The starting design is a 120-residue nanobody modelled against a bacterial DUF5615 domain-containing protein, which it meets mainly through CDR2 and CDR3. Computation, not experiment, underlies every structure and every effect on binding described here.

Target sequence: MKPRFLLDENVSLNVQTQLKRLGNEIVVLAVGDPDAPSKGTQDPEILLWLEANDFILVTENRRTMPDHLTRHYEEGHFVPGILWIRPRTSLGRIVETLFQLWLSSEHEQFLHRNEFIP

Starting design: QVQLQESGGGLVQPGGSLRLSCAASGFTFSKAAMSWVRQAPGEGREWVSSIMPINNKTFYAKSVKGRFTIARDNVKNTLYLLMDSLKSDDTAVYYCAKVTKKVYGAEYSWGQGTQVTVSS

Predicted starting complex, target first:
């Protein structure tokens, strides 16, 4: 299965638009979309949603999410994957990195790859 | 200390079947994510399959999906890999791994491996 991405609330919606332009079949949702968590959804609820809906999170949130993720794991849960956006990464660089990952990877390979991007 | 001991490897003809076992100790097995990883001669390690502690949800690499089955026995603290329809490309050392999920990446504890050889 090809990677399925959820963009965190603070990630530019232009990332979603540009990814869909590169491949219309790319599954990419943003927080606030009709089929995604609502804006303002708390980190623990986001993590449970990722697990239930089989999405990889793309996020800048290294302030609060790390502690919530640790607790999520301690409770026996998992996530399909997390991609941590490095500070000052350009929109174009985020889009290119996600597209290359989508081309080169299967969704299930992210299970062990909570990694920084680019 | 985490201890993982693989067994059940051997020589088998193409189309054959094997069951690998991994005896685990030194951690709470029922709460751990477990994986099988293989390494063919001259290649890096390739992820094969994982099983989660919650609802025993399973994951498979595309190359083995439909042919391999991962299972766990929390009473015996044993991880299994049932391999069917074996091909020469499945020839590798198979490692049992305990996976500790982390915020950034994961930690792996490895067993010694068991050799699987598929040849006519």
């Amino acid at each position: 299965m090809k990677p399925r991405f959820l963009l965190d609330e603070n990630v530019s919606l232009n990332v979603q638009t540009q990814l869909k332009r590169l491949g219309n079949e790319i599954v990419v949702l943003a927080v606030g979309d009709p089929d995604a968590p609502s804006k303002g959804t708390q980190d623990p609820e986001i993590l449970l949603w990722l697990e239930a809906n089989d999405f990889i999170l793309v996020t800048e949130n290294r302030r609060t999410m790390p502690d919530h993720l640790t607790r999520h794991y301690e409770e026996g849960h998992f996530v399909p994957g997390i991609l941590w956006i490095r500070p000052r990464t350009s929109l174009g660089r985020i889009v290119e990195t996600l597209f290359q990952l989508w081309l080169s990877s299967e969704h299930e390979q992210f299970l062990h790859r909570n990694e920084f991007i680019p | 200390q985490v201890q993982l001991q693989e067994s059940g490897g051997g020589l088998v003809q193409p189309g054959g079947s094997l069951r690998l076992s991994c005896a685990a100790s030194g951690f709470t097995f029922s709460k751990a994510a477990m994986s099988w990883v293989r390494q063919a001669p001259g290649e890096g390690r390739e992820w094969v399959s994982s099983i989660m502690p919650i609802n025993n949800k399973t994951f498979y690499a595309k190359s083995v999906k439909g042919r391999f089955t991962i299972a766990r026995d929390n009473v015996k603290n044993t991880l299994y890999l049932l391999m069917d329809s074996l091909k020469s490309d499945d020839t590798a050392v198979y490692y049992c791994a305990k996976v500790t999920k982390k915020v950034y990446g994961a930690e792996y504890s490895w067993g010694q491996g068991t050799q699987v050889t598929v040849s006519s």

Numbering is sequential along each chain rather than by an antibody scheme. CDR2 lies against target Gly76, His77, Phe78, Leu111 and His112, and framework Trp47 rests on target Glu108. CDR3 also meets His112 and extends over target Pro66, Leu69, Tyr73, Trp84, Asn114 and Phe116. Each mutant is built from and compared with the working design, the best binder so far.

The substitution p.Gly105Gln alters a CDR3 glycine whose backbone hydrogen-bonds to that of target Asn114. The computed verdict is greatly reduced binding. No reliable bound arrangement emerges. The close approach of the two backbones may leave no room for a side chain, or the loop may need a conformation that glycine adopts most easily.

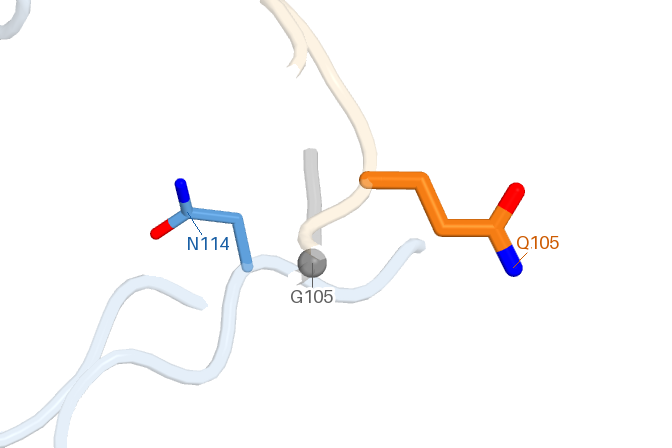
The p.Gly105Gln site beside target Asn114, with the old residue in gray, the new side chain in orange and the target in blue. Only one of the repeated predictions is pictured each time, with dashes for its possible hydrogen bonds; the text counts only contacts that most of the models share.

In p.Val103Met, the CDR3 valine being replaced touches target Pro66, Leu69 and Trp84 and hydrogen-bonds to Trp84 through its backbone. Under this substitution, predicted affinity goes down sharply. The mutant cannot be placed on the target with confidence. Methionine is also hydrophobic, so its length and flexibility are the likelier problem.

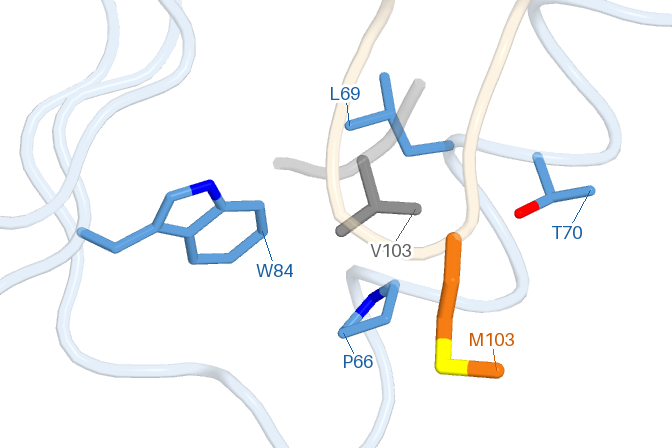
The p.Val103Met mutant laid onto the working design's pose, with target Pro66, Leu69, Thr70 and Trp84.

With p.Lys57Phe, an aromatic ring replaces a CDR2 lysine that lies against target Phe78. The prediction classes this mutant as strongly affinity-reducing. Its binding geometry is uncertain. Although two phenyl rings can pack well together, a rigid ring may not fit where the flexible, charged lysine does.

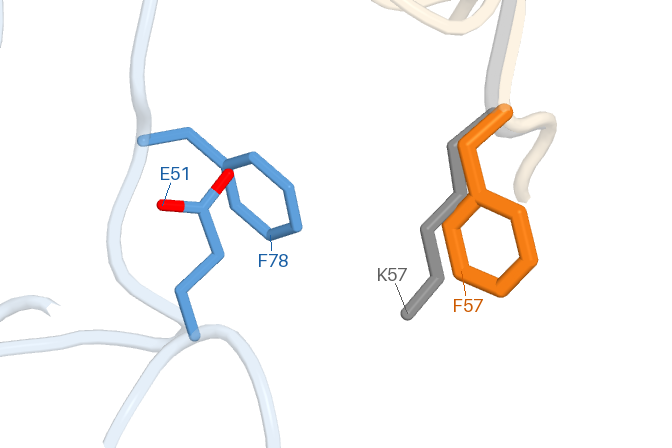
The p.Lys57Phe mutant laid onto the working design's pose, near target Glu51 and Phe78.

The p.Val99Thr substitution swaps a methyl group for a hydroxyl in a CDR3 residue that touches target His112. It leaves the binder's modelled hold on the target looser. Threonine still touches His112 and has nearly the shape of valine, which suggests that the cost lies in partly burying a polar group.

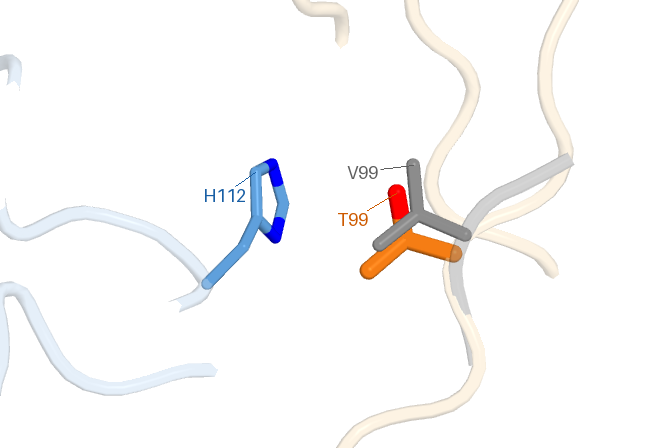
Close-up of p.Val99Thr beside target His112.

In CDR2, p.Ser50Leu replaces a serine that hydrogen-bonds to target His112. With this substitution, the target is expected to find the binder a looser partner. Leucine packs against target Leu111 and His112 but cannot make the hydrogen bond. Elsewhere, binder Lys101 gains packing with His112, and binder Ile54 loses touch with target His77. The added packing apparently does not repay what is lost.

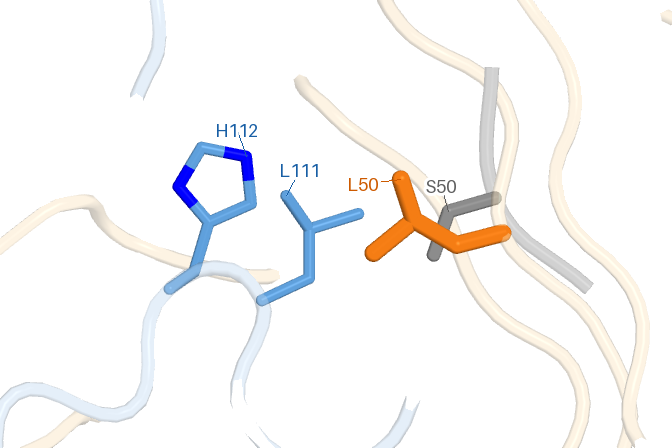
Close-up of p.Ser50Leu with target Leu111 and His112.

The p.Val99Ser mutant puts a small polar residue in place of the valine next to target His112. The verdict is much weaker predicted binding, and no dependable model of the complex results. Serine has the hydroxyl of threonine with less nonpolar surface, so the larger loss is consistent with a need for hydrophobic packing here.

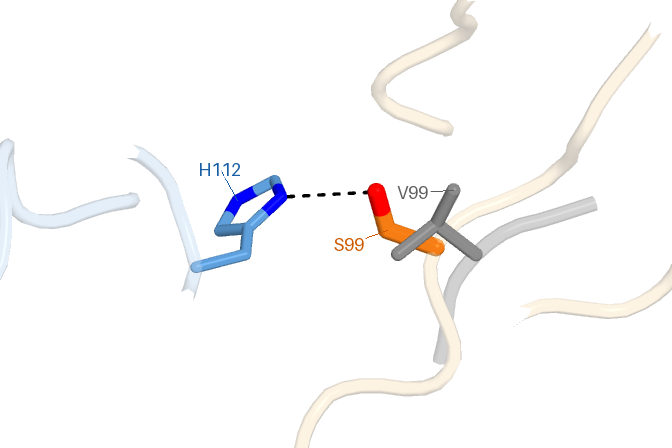
Close-up of p.Val99Ser beside target His112.

The substitution p.Phe59Leu exchanges a CDR2 ring that contacts target Phe78 and Leu111 for an aliphatic side chain. Computed affinity goes down. Leucine touches target Glu108 instead of either hydrophobic residue, while binder Lys57 gains a salt bridge to target Asp54. The broad ring probably covers the nonpolar patch in a way that these new contacts cannot replace.

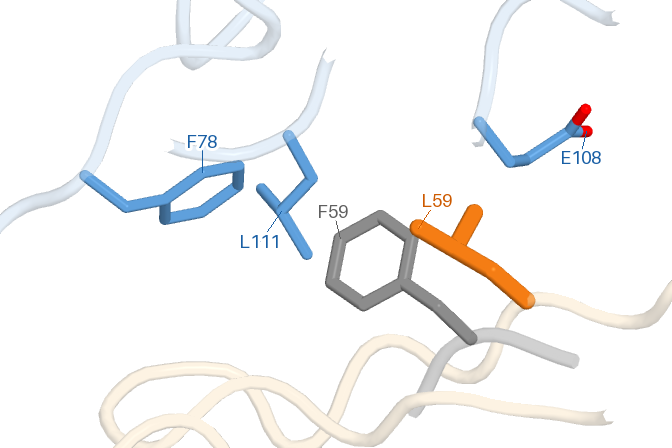
Close-up of p.Phe59Leu with target Phe78, Glu108 and Leu111.

In p.Val99Tyr, a large aromatic residue replaces the valine that rests on target His112. This mutant is classed as strongly affinity-reducing in the prediction, and its placement is unreliable. Crowding is a plausible cause; taken with threonine and serine, the result suggests that both size and polarity matter at this position.

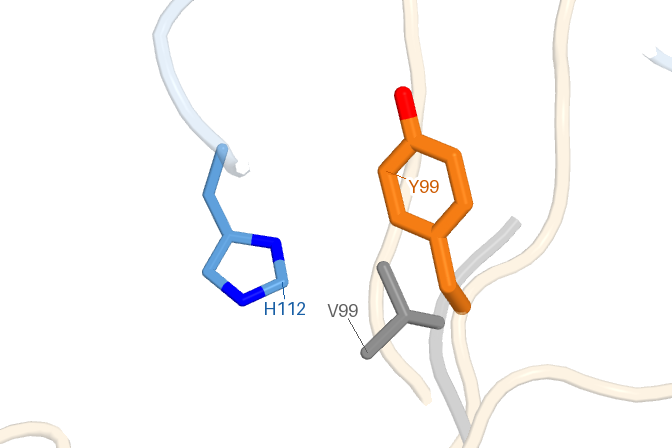
The p.Val99Tyr mutant laid onto the working design's pose, beside target His112.

The p.Lys57Trp substitution introduces an indole where the binder's lysine meets target Phe78. It leaves the predicted hold far looser, with no trustworthy pose from which to read contacts. Both aromatic replacements thus fare poorly, although they do not distinguish the cost of added bulk from that of lost charge.

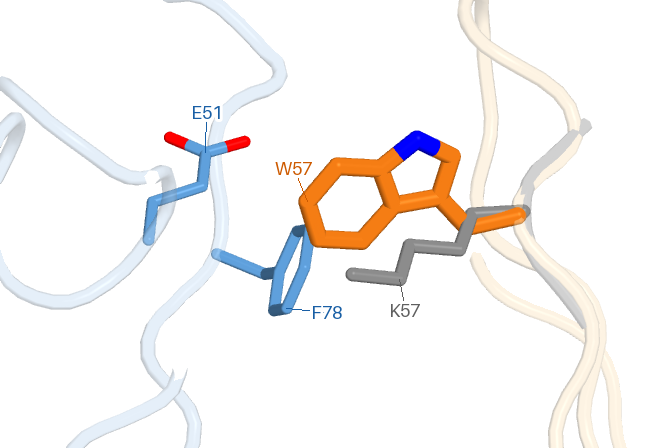
The p.Lys57Trp mutant laid onto the working design's pose, near target Glu51 and Phe78.

In CDR3, p.Tyr104His changes the ring that lies against target Trp84 and Phe116. If histidine is engineered in here, the target is predicted to find the binder a much looser partner. The complex is not modelled with confidence. A smaller, more polar imidazole is probably a poor match for these two aromatic residues.

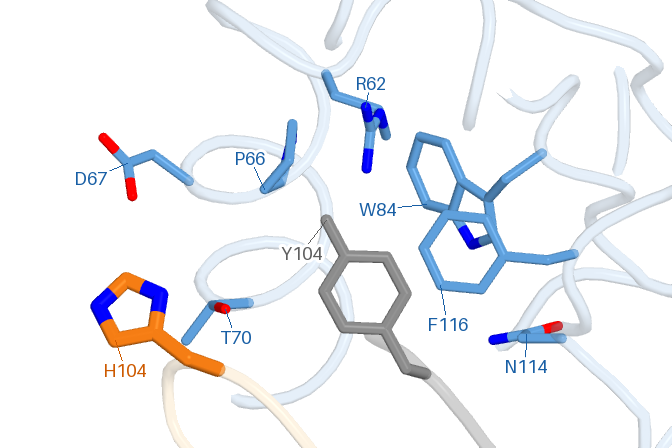
The p.Tyr104His mutant laid onto the working design's pose, among target residues including Pro66, Trp84, Asn114 and Phe116.

The substitution p.Ile54Val removes one carbon from a CDR2 side chain touching target Gly76 and His77. The computed verdict is improved binding, and this mutant becomes the working design. Valine keeps the contact with Gly76 but not that with His77, and binder Lys101 gains packing against target His112. The shorter side chain may let the binder settle differently, although the contacts do not establish the cause.

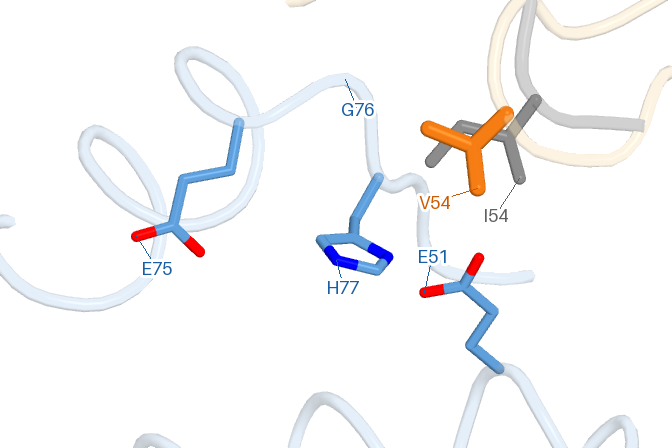
Close-up of p.Ile54Val with target Glu51, Glu75, Gly76 and His77.

On this Val54 background, p.Tyr108Ser replaces a CDR3 tyrosine that only grazes target His112. Predicted affinity falls steeply, and no convincing bound pose is found. So marginal a contact does not explain the loss. The ring may instead support the conformation of CDR3 from within the nanobody.

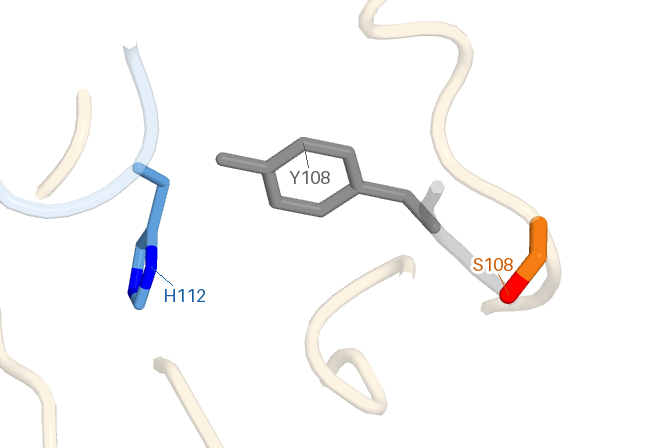
The p.Tyr108Ser mutant laid onto the working design's pose, near target His112.

The p.Val54His mutant places an imidazole where the newly adopted valine touches target Gly76. Its computed classification is roughly affinity-neutral, and the working design keeps valine. Histidine reaches both Gly76 and His77 of the target, so this site seems to tolerate a larger, more polar residue, and small size alone cannot explain the advantage of valine over isoleucine.

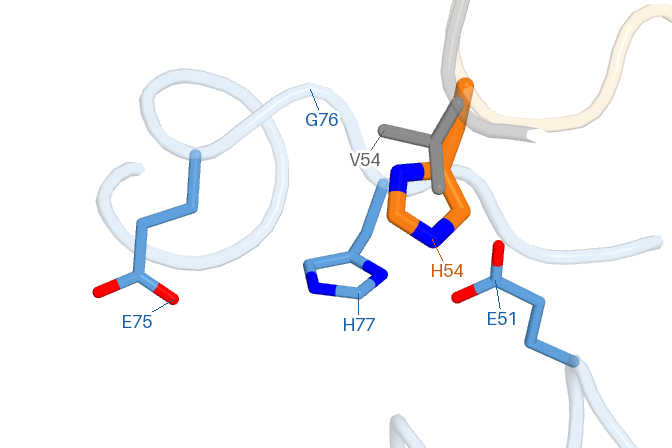
Close-up of p.Val54His with target Glu51, Glu75, Gly76 and His77.

The p.Tyr104His substitution is now made in the design carrying Val54, where the tyrosine still contacts target Trp84 and Phe116. It leaves the modelled hold far looser, again without a reliable pose. The apparent preference for the larger, less polar ring persists on both backgrounds.

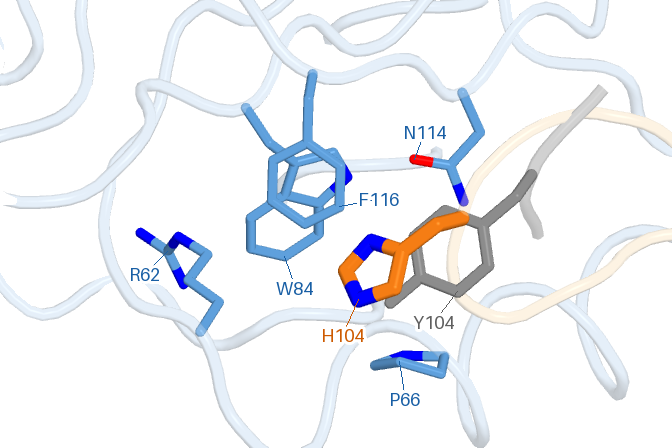
Close-up of p.Tyr104His with target Arg62, Pro66, Trp84, Asn114 and Phe116.

In p.Lys101His, the outgoing CDR3 lysine packs against target Tyr73 and His112 and hydrogen-bonds to His112 and the backbone of target Leu111. The target is predicted to find this mutant a much tighter partner, and His101 joins Val54 in the working design. Histidine keeps the packing and the bond to His112 but gives up the bond to Leu111, which binder Met52 now touches. A compact ring may make these contacts with less loss of flexibility, and without the cost of partly burying a charge.

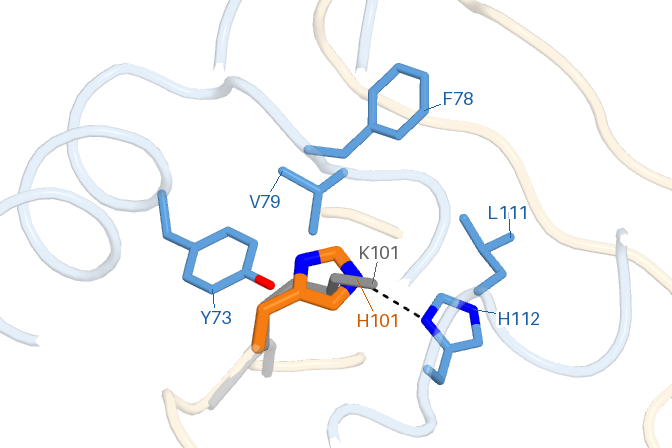
Close-up of p.Lys101His with target Tyr73, Phe78, Val79, Leu111 and His112.

The substitution p.Val103Pro replaces a valine that, in the current working design, touches target Pro66 and Trp84 and makes a backbone hydrogen bond to Trp84. The verdict is improved predicted binding, and proline is carried forward. It no longer packs against Trp84 but keeps the Pro66 contact and the hydrogen bond, which it can accept through its carbonyl. With no contact gained, the benefit may come from stiffening CDR3 in its bound shape, something methionine would not do.

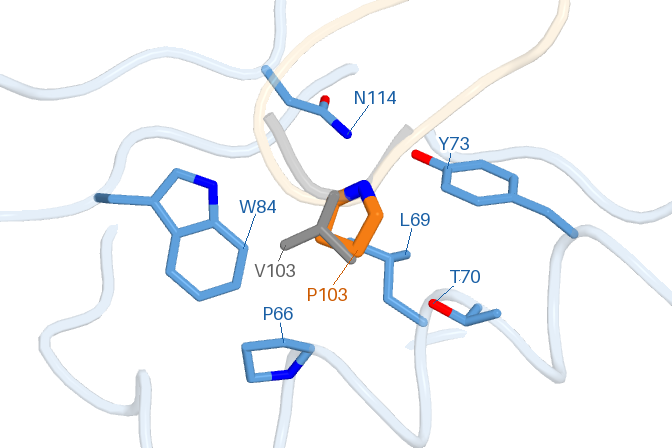
Close-up of p.Val103Pro with target Pro66, Leu69, Thr70, Tyr73, Trp84 and Asn114.

The best design of the series is p.Ile54Val + p.Lys101His + p.Val103Pro. Its interface is modelled with confidence, and its predicted binding is far better than that of the starting design.

Final design: QVQLQESGGGLVQPGGSLRLSCAASGFTFSKAAMSWVRQAPGEGREWVSSIMPVNNKTFYAKSVKGRFTIARDNVKNTLYLLMDSLKSDDTAVYYCAKVTHKPYGAEYSWGQGTQVTVSS

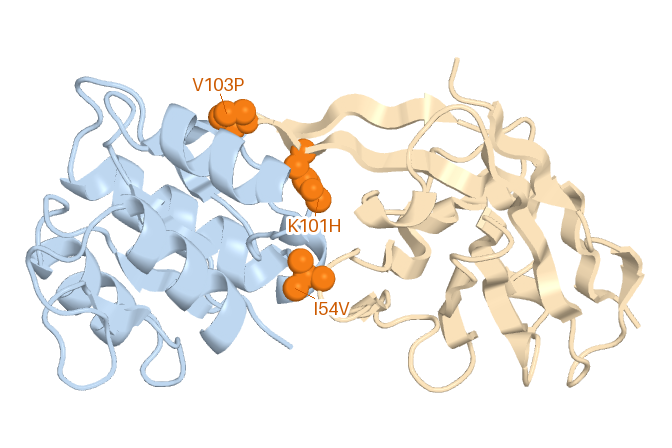
The whole final complex, with the target in pale blue, the binder in pale orange and the side chains that differ from the start as orange spheres.

The predictions favor a binder that surrounds target His112 with closely fitted side chains. In the final design, binder Ser35, Ser50 and His101 hydrogen-bond to it, while Val99 and Ala106 pack against it. Position 50 does better with a small hydrogen-bonding residue than with leucine, and position 99 with a compact nonpolar residue than with a polar or bulky one. At position 101, histidine, which also meets target Tyr73, gives the largest predicted gain.

On the neighbouring hydrophobic surfaces, the predictions favor aromatic rings: binder Phe59 against target Phe78 and Leu111, and binder Tyr104 against target Trp84 and Phe116. The CDR3 backbone bonds to target Trp84 and Asn114, and this stretch does best with proline at binder position 103 and glycine at 105. Binder position 54 is more permissive, accepting valine or histidine about equally. The changes to avoid, on this computed evidence, are long side chains at 103 or 105, aromatic replacements for Lys57, smaller residues at 59 or 104, and truncation of Tyr108, even though it scarcely meets the target.